Scientist: How does a nanobody grip a helical surface where oily side chains lie among lysines, arginines and acids? It must cover the former without stranding the charges. Our target is an Hpt domain-containing protein from Treponema, possibly just one domain of it.

Target: MNDLNNQNVPKIQKAYEKCGCNYADALERFGSETLVEKIALKFLDDDSFSVLEEKMKGDDIYEKFRAAHGFKGVCANLGFSSLFELASELTEKFRAGQTEGTSEIFKELKNRKESLTGALREAAD

Starting nanobody: QVQLVESGGGLVQAGGSLRLSCAASGFTISNYITYWYRQAPGKEREWVAAIFPSGSITEYADSVKGRFTISRDNAKNTVYLQMNSLKPEDTAVYYCYVYIDGDYWGQGTQVTVSA

Colleague: All structures and outcomes here are model predictions, so experiments could disagree. Numbering runs sequentially along each chain, without an antibody scheme.

Scientist: Binder Phe52 in CDR2 rests on target Ile39, Lys42 and Asp46, while Tyr97 in CDR3 grazes target Arg29. Would you expect F52Y with Y97R to help?

Colleague: No, the pair should hinder engagement. Tyr52 hydrogen-bonds to the backbone of target Phe43 but leaves Ile39. Arg97 sits near target Arg29, so repulsion may contribute.

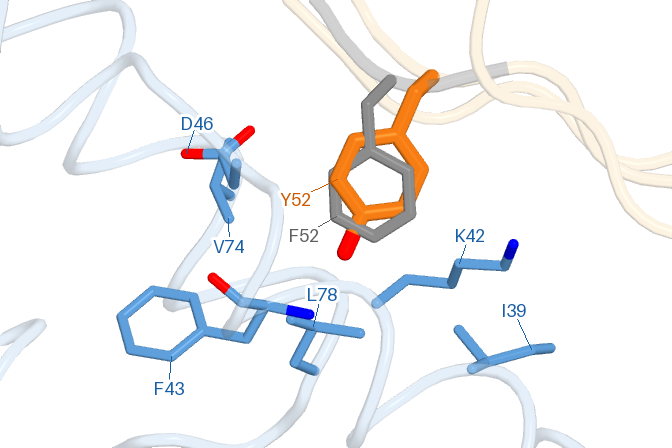
F52Y near target Ile39, Lys42 and Phe43, with the old side chain gray, the new one orange and target residues blue. These views use one predicted model apiece and draw its polar contacts as dashes; a bond that most other predictions lack is treated as absent in the text.

Scientist: Binder Asn31 in CDR1 skims target Arg66, His69, Gly70 and Gly73. How does N31L with F52R compare with the incumbent, our best design so far?

Colleague: Its predicted affinity falls far short, and no reliable pose emerges. Arginine may be ill suited to the phenyl ring's place between target Ile39 and Lys42.

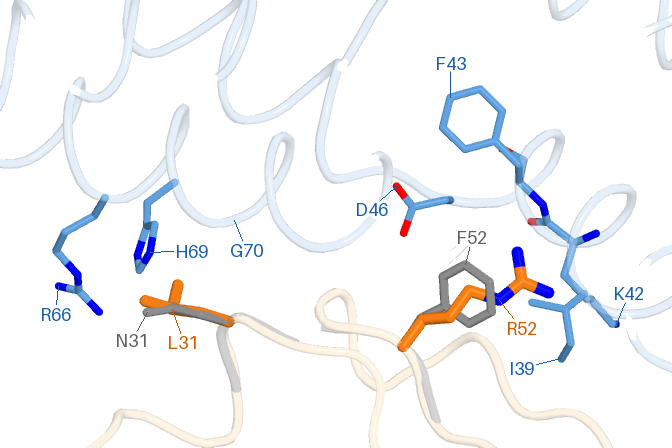
F52R and N31L laid onto the earlier pose, near target Ile39, Lys42 and His69.

Scientist: Binder Ser54 in CDR2 brushes target Asp47, and Asp103 in CDR3 has no lasting contact. With S54R and D103Q, does the binder hold on differently?

Colleague: Not really, the predicted hold is about the same. Arg54 forms a salt bridge with target Asp47, and Gln103 bonds to the backbone of target Glu28. Such polar contacts may only repay the cost of shedding water.

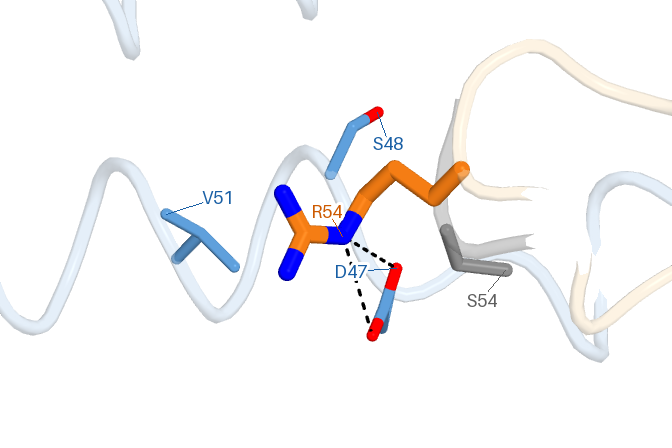
S54R near target Asp47, Ser48 and Val51.

Scientist: Binder Tyr35 in CDR1 meets target Phe30 and hydrogen-bonds to Asn77. Tyr99 in CDR3 bonds to target Arg29 and Asn77 and touches Ala76. Is Y35F with Y99F neutral?

Colleague: Yes, roughly neutral in the model. Phe35 covers target Phe30 and Ile39, while Phe99 keeps only Arg29. Neither hydroxyl seems essential, though new packing could offset their loss.

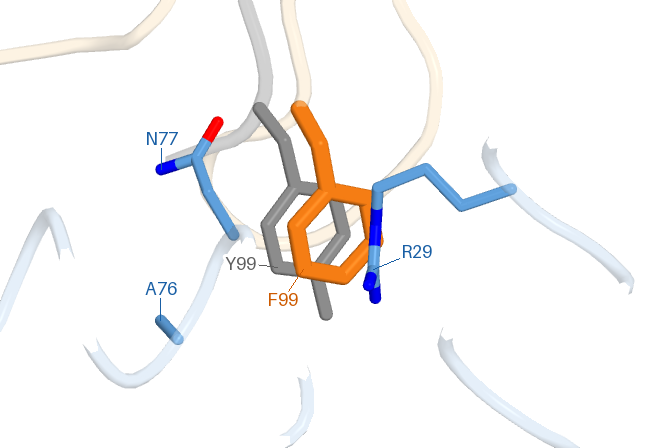
Y99F near target Arg29, Ala76 and Asn77.

Scientist: Binder Ile57 in CDR2 lies against target Lys42 and Asp45, which puts it beside Phe52. With F52I and I57Y, does the design hold on as well?

Colleague: No, it is predicted to hold far less well, with no dependable placement. Losing the ring at 52 or adding bulk at 57 could be responsible.

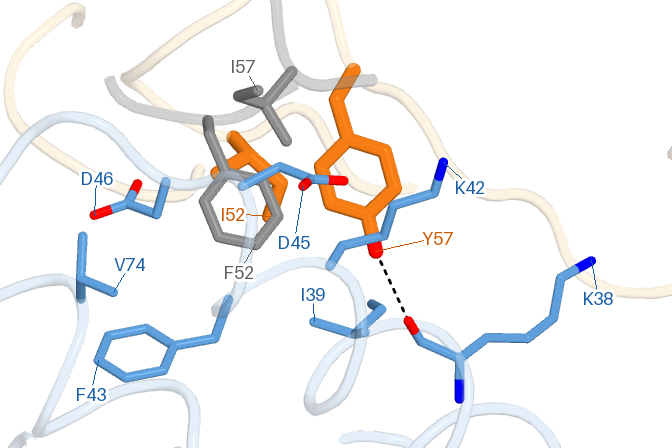
I57Y and F52I near target Ile39, Lys42 and Asp45.

Scientist: Binder Tyr32 in CDR1 bonds to target His69 and covers Gly73. Would you expect Y32F to help, together with Y35R and I57L?

Colleague: No, they should hinder engagement severely, and the pose is uncertain. I suspect the charge replacing the ring against target Phe30, though nothing isolates it.

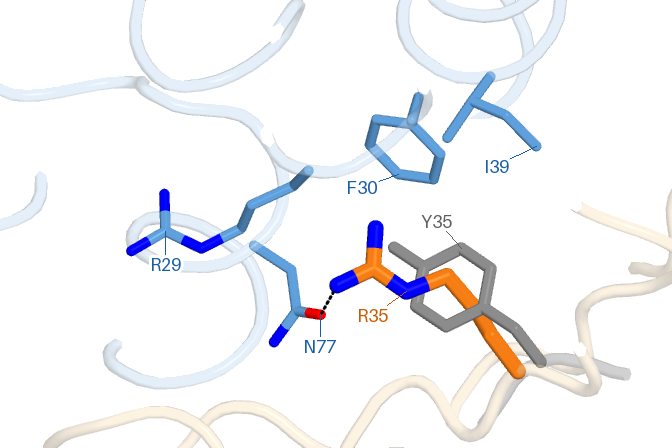
Y35R near target Arg29, Phe30 and Asn77.

Scientist: Binder Ile33 in CDR1 nestles against target Asn77 and Leu78, and Thr58 in CDR2 grazes target Lys42. How do I33L, I57F and T58N together compare?

Colleague: They fall short of the incumbent's predicted affinity. Leu33 trades target Leu78 for Val74, while Phe57 and Asn58 reach nothing new. Binder Tyr60 loses its backbone bond to target Lys38, perhaps reflecting a shifted fit.

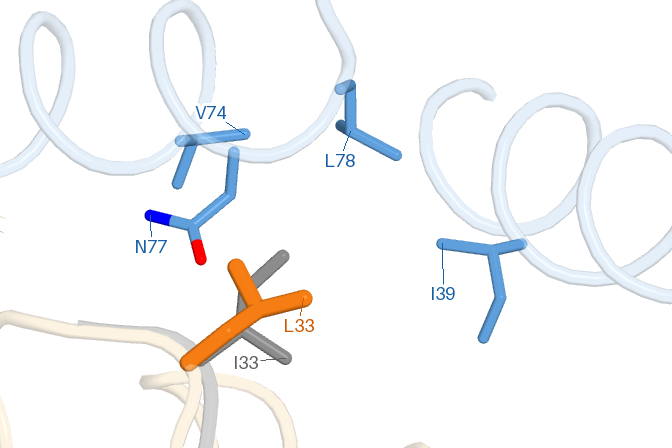
I33L near target Val74, Asn77 and Leu78.

Scientist: Binder Ile33 and Tyr99 both contact target Asn77. If we swap in I33A and Y99S, does the hold change?

Colleague: Yes, the modelled hold is far weaker, with no convincing arrangement. Shrinking both side chains probably removes too much packing.

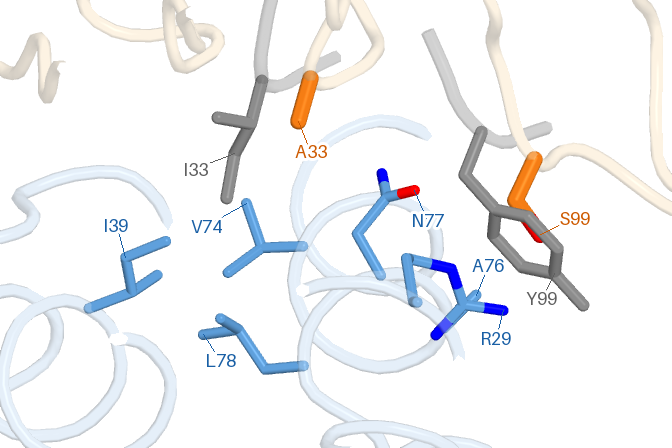
Y99S and I33A near target Arg29, Asn77 and Leu78.

Scientist: Take binder Ser54, beside target Asp47, and Ile57, on target Lys42 and Asp45. Is S54R with I57V neutral?

Colleague: No, it is predicted to be beneficial, and this design becomes the incumbent. Arg54 only brushes target Asp47 and Val57 keeps the same partners, so the contacts don't explain the gain.

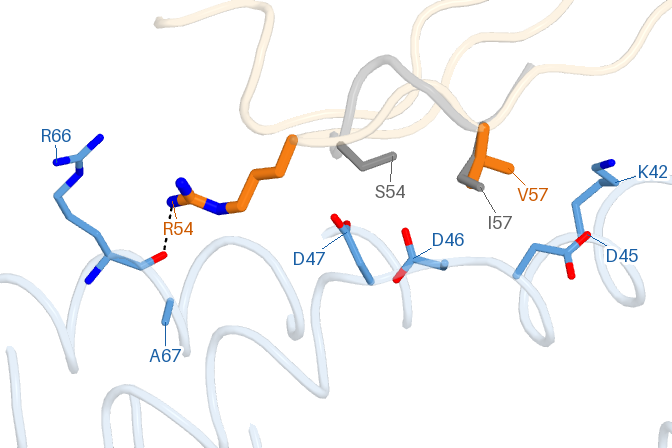
I57V and S54R near target Lys42, Asp45 and Asp47.

Scientist: Binder Phe52 still sits on target Ile39, Lys42 and Asp46, and Tyr99 on target Arg29, Ala76 and Asn77. Does F52L with Y99S hold on as well?

Colleague: No, predicted binding is much poorer, and the model finds no trustworthy pose. Two rings vanish at once, and smaller side chains presumably cannot fill their space.

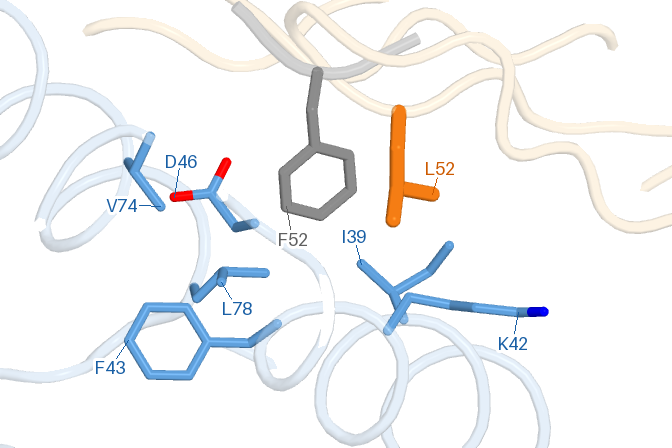
F52L near target Ile39, Lys42 and Asp46.

Scientist: Binder Glu59 in CDR2 lies along target Lys38, Ile39 and Lys42. Would you expect E59F with Y99F to help?

Colleague: No, they should hinder engagement greatly. Both phenylalanines keep their predecessors' contacts, but the framework loosens: binder Trp47 leaves target Ile39, and Tyr60 loses its bond to target Lys38. Removing an acid between two lysines is the likelier cause.

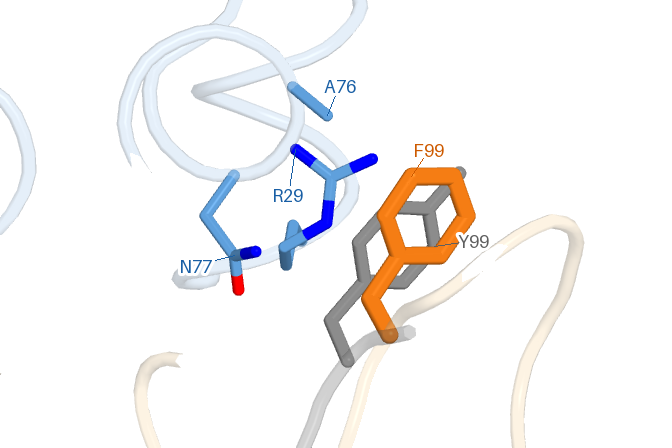
Y99F near target Arg29, Ala76 and Asn77.

Scientist: Starting again from binder Glu59 by those lysines and Tyr97 at the edge of target Arg29, how does E59D with Y97R compare?

Colleague: It outperforms the incumbent in predicted affinity and replaces it. Asp59 forms a salt bridge with target Lys38, while binder Asp62 loses its own. Arg97 now bonds to the backbone of target Arg29, which may outweigh their like charges. Either substitution could carry the gain.

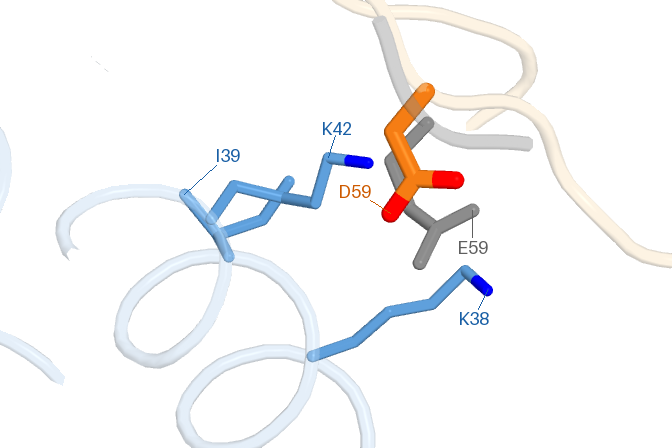
E59D near target Lys38, Ile39 and Lys42.

Scientist: Binder Tyr35 touches target Phe30 and Asn77, and Asp59 has that salt bridge. If we swap in Y35P and D59Y, is the hold different?

Colleague: Yes, it loses much of its predicted hold. Pro35 makes no stable contact, and Tyr59 spreads over target Leu35, Lys38, Ile39 and Lys42 without pairing charges. That packing apparently cannot replace the lost ring and acid.

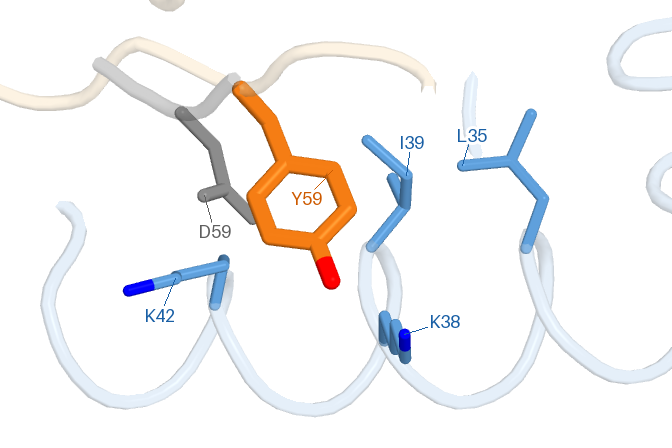
D59Y near target Leu35, Lys38, Ile39 and Lys42.

Scientist: Binder Arg54 now leans on target Asp47 and Val51, and Ile33 remains on target Asn77 and Leu78. Is I33T with R54H neutral?

Colleague: No, it is predicted to be very detrimental, leaving the pose unresolved. Threonine makes a nonpolar contact more polar, and histidine gives up reach and most of the charge. Either might matter.

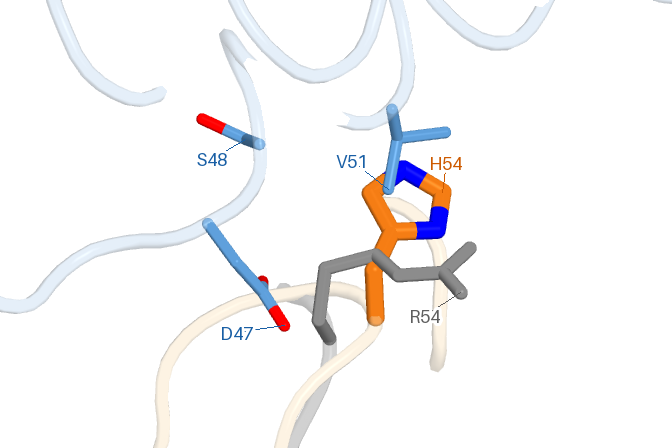
R54H near target Asp47, Ser48 and Val51.

Scientist: Binder Phe52 now contacts target Lys42, Asp46 and Val74, and Ser56 in CDR2 skims target Asp47. Tyr99 bonds to target Arg29 and Asn77. Do F52Y, S56G and Y99S preserve the hold?

Colleague: No, the computed hold is far worse. Tyr52 bonds to the backbone of target Ile39 and Phe43, but Gly56 has no steady partner and Ser99 retains only target Arg29. Those losses may swamp whatever Tyr52 offers.

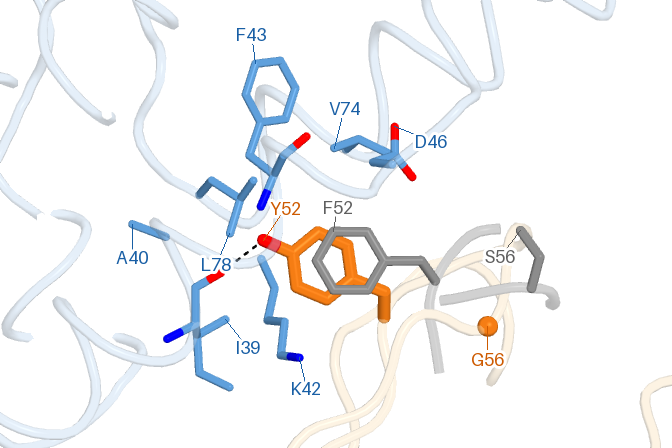
F52Y and S56G near target Ile39, Phe43 and Asp46.

Scientist: With binder Ile33 and Tyr99 still flanking target Asn77, would you expect I33L with Y99S to help?

Colleague: No, they should hinder engagement badly. Leu33 exchanges target Leu78 for Phe30, and Ser99 loses its hydrogen bonds and its packing on target Ala76 and Asn77. Every design with Ser99 fares poorly, suggesting the ring matters, although that substitution never comes alone.

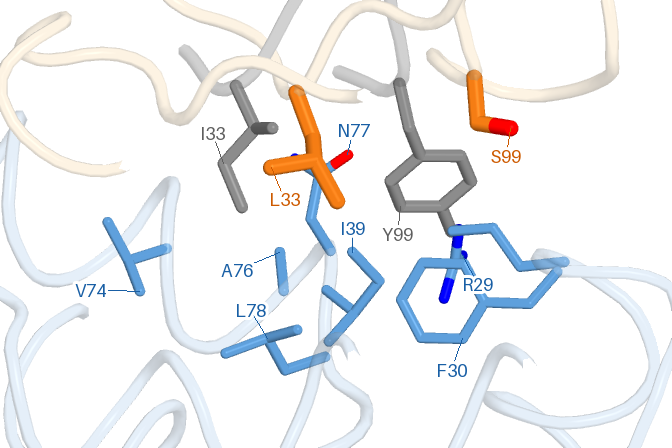
Y99S and I33L near target Arg29, Phe30 and Asn77.

Scientist: Binder Asn31 skims target His69, Gly70 and Gly73. Tyr35 meets target Phe30 and Asn77, and Phe52 meets target Lys42, Asp46 and Val74. How do N31L, Y35W and F52Y together compare?

Colleague: They outperform the incumbent in predicted affinity and are carried forward. Trp35 covers target Phe30, Leu35 and Ile39. Tyr52 bonds to the backbone of target Ile39 and Phe43 and packs as far as Leu78. The backbones of binder Leu31 and Ile33 bond to target Asn77, though binder Tyr32 loses its bond to target His69. Fuller coverage of the oily patch may explain the gain, but no substitution earns sole credit.

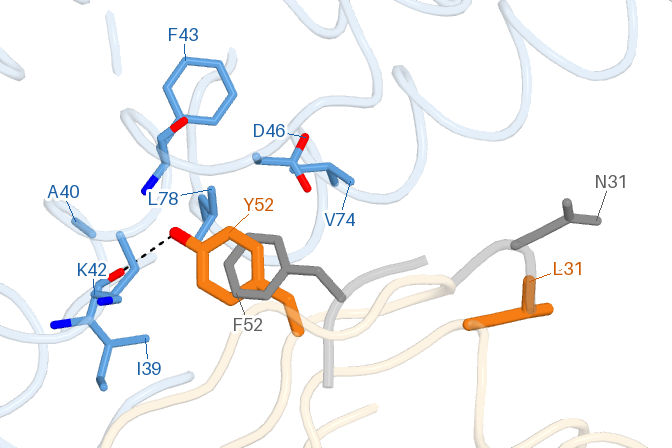
F52Y and N31L near target Ile39, Phe43, Val74 and Leu78.

Scientist: Binder Tyr52 has all those contacts, while Ile100 in CDR3 grazes target Arg29. If we swap in Y52R and I100Q, does the hold change?

Colleague: Yes, the predicted hold drops sharply, with no credible pose. As with F52R, a charge among nonpolar residues and beside target Lys42 is the likely problem.

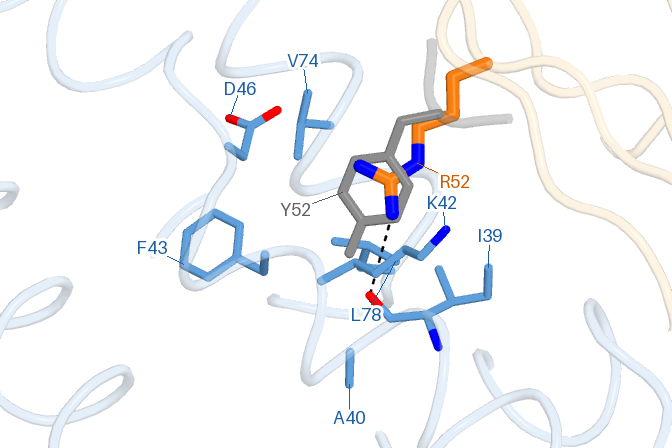
Y52R near target Ile39, Lys42, Phe43 and Leu78.

Scientist: Binder Pro53 in CDR2 rests on target Asn77. Tyr99 now bonds to target Glu28 and lies against Arg29. Is P53S with Y99W neutral?

Colleague: No, it is predicted to be strongly detrimental, and the placement is unreliable. Serine might loosen the loop, or tryptophan might be too bulky.

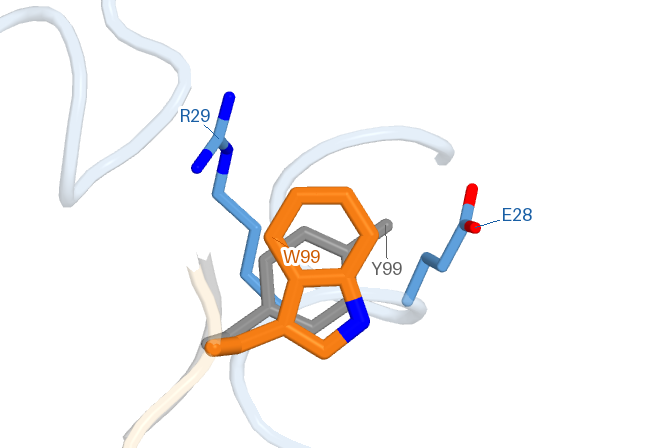
Y99W laid onto the earlier pose, near target Glu28 and Arg29.

Scientist: Which design is best overall?

Colleague: The one carrying N31L, Y35W, F52Y, S54R, I57V, E59D and Y97R. Its predicted binding is far better than the starting design's, and its interface is modelled confidently.

Final sequence: QVQLVESGGGLVQAGGSLRLSCAASGFTISLYITWWYRQAPGKEREWVAAIYPRGSVTDYADSVKGRFTISRDNAKNTVYLQMNSLKPEDTAVYYCRVYIDGDYWGQGTQVTVSA

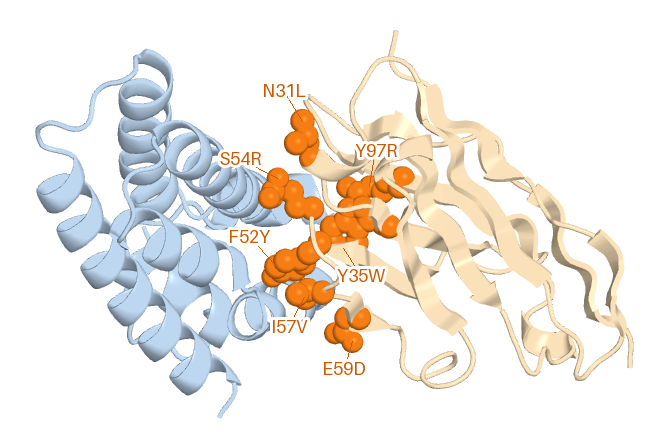
The final complex, with the target pale blue, the binder pale orange and side chains that differ from the start as orange spheres.

Scientist: So what does this target want from a binder?

Colleague: The predictions favor aromatic rings at binder positions 35 and 52, best as tryptophan and tyrosine together, covering the patch around target Phe30, Ile39 and Leu78 with help from framework Trp47. They favor keeping binder Ile33 and Pro53 against target Asn77, and Tyr99 beside target Glu28 and Arg29. Around that core, they favor aspartate at 59 for target Lys38, compact valine at 57, and an arginine at 97 that reaches the target backbone.

They disfavor arginine at 35 or 52, aliphatic residues at 52, rings at 57 or 59, serine at 99 and the replacements tried at 33. These are inferences from combined substitutions, and context matters: F52Y and Y97R lose as a pair, yet both belong to the best predicted design.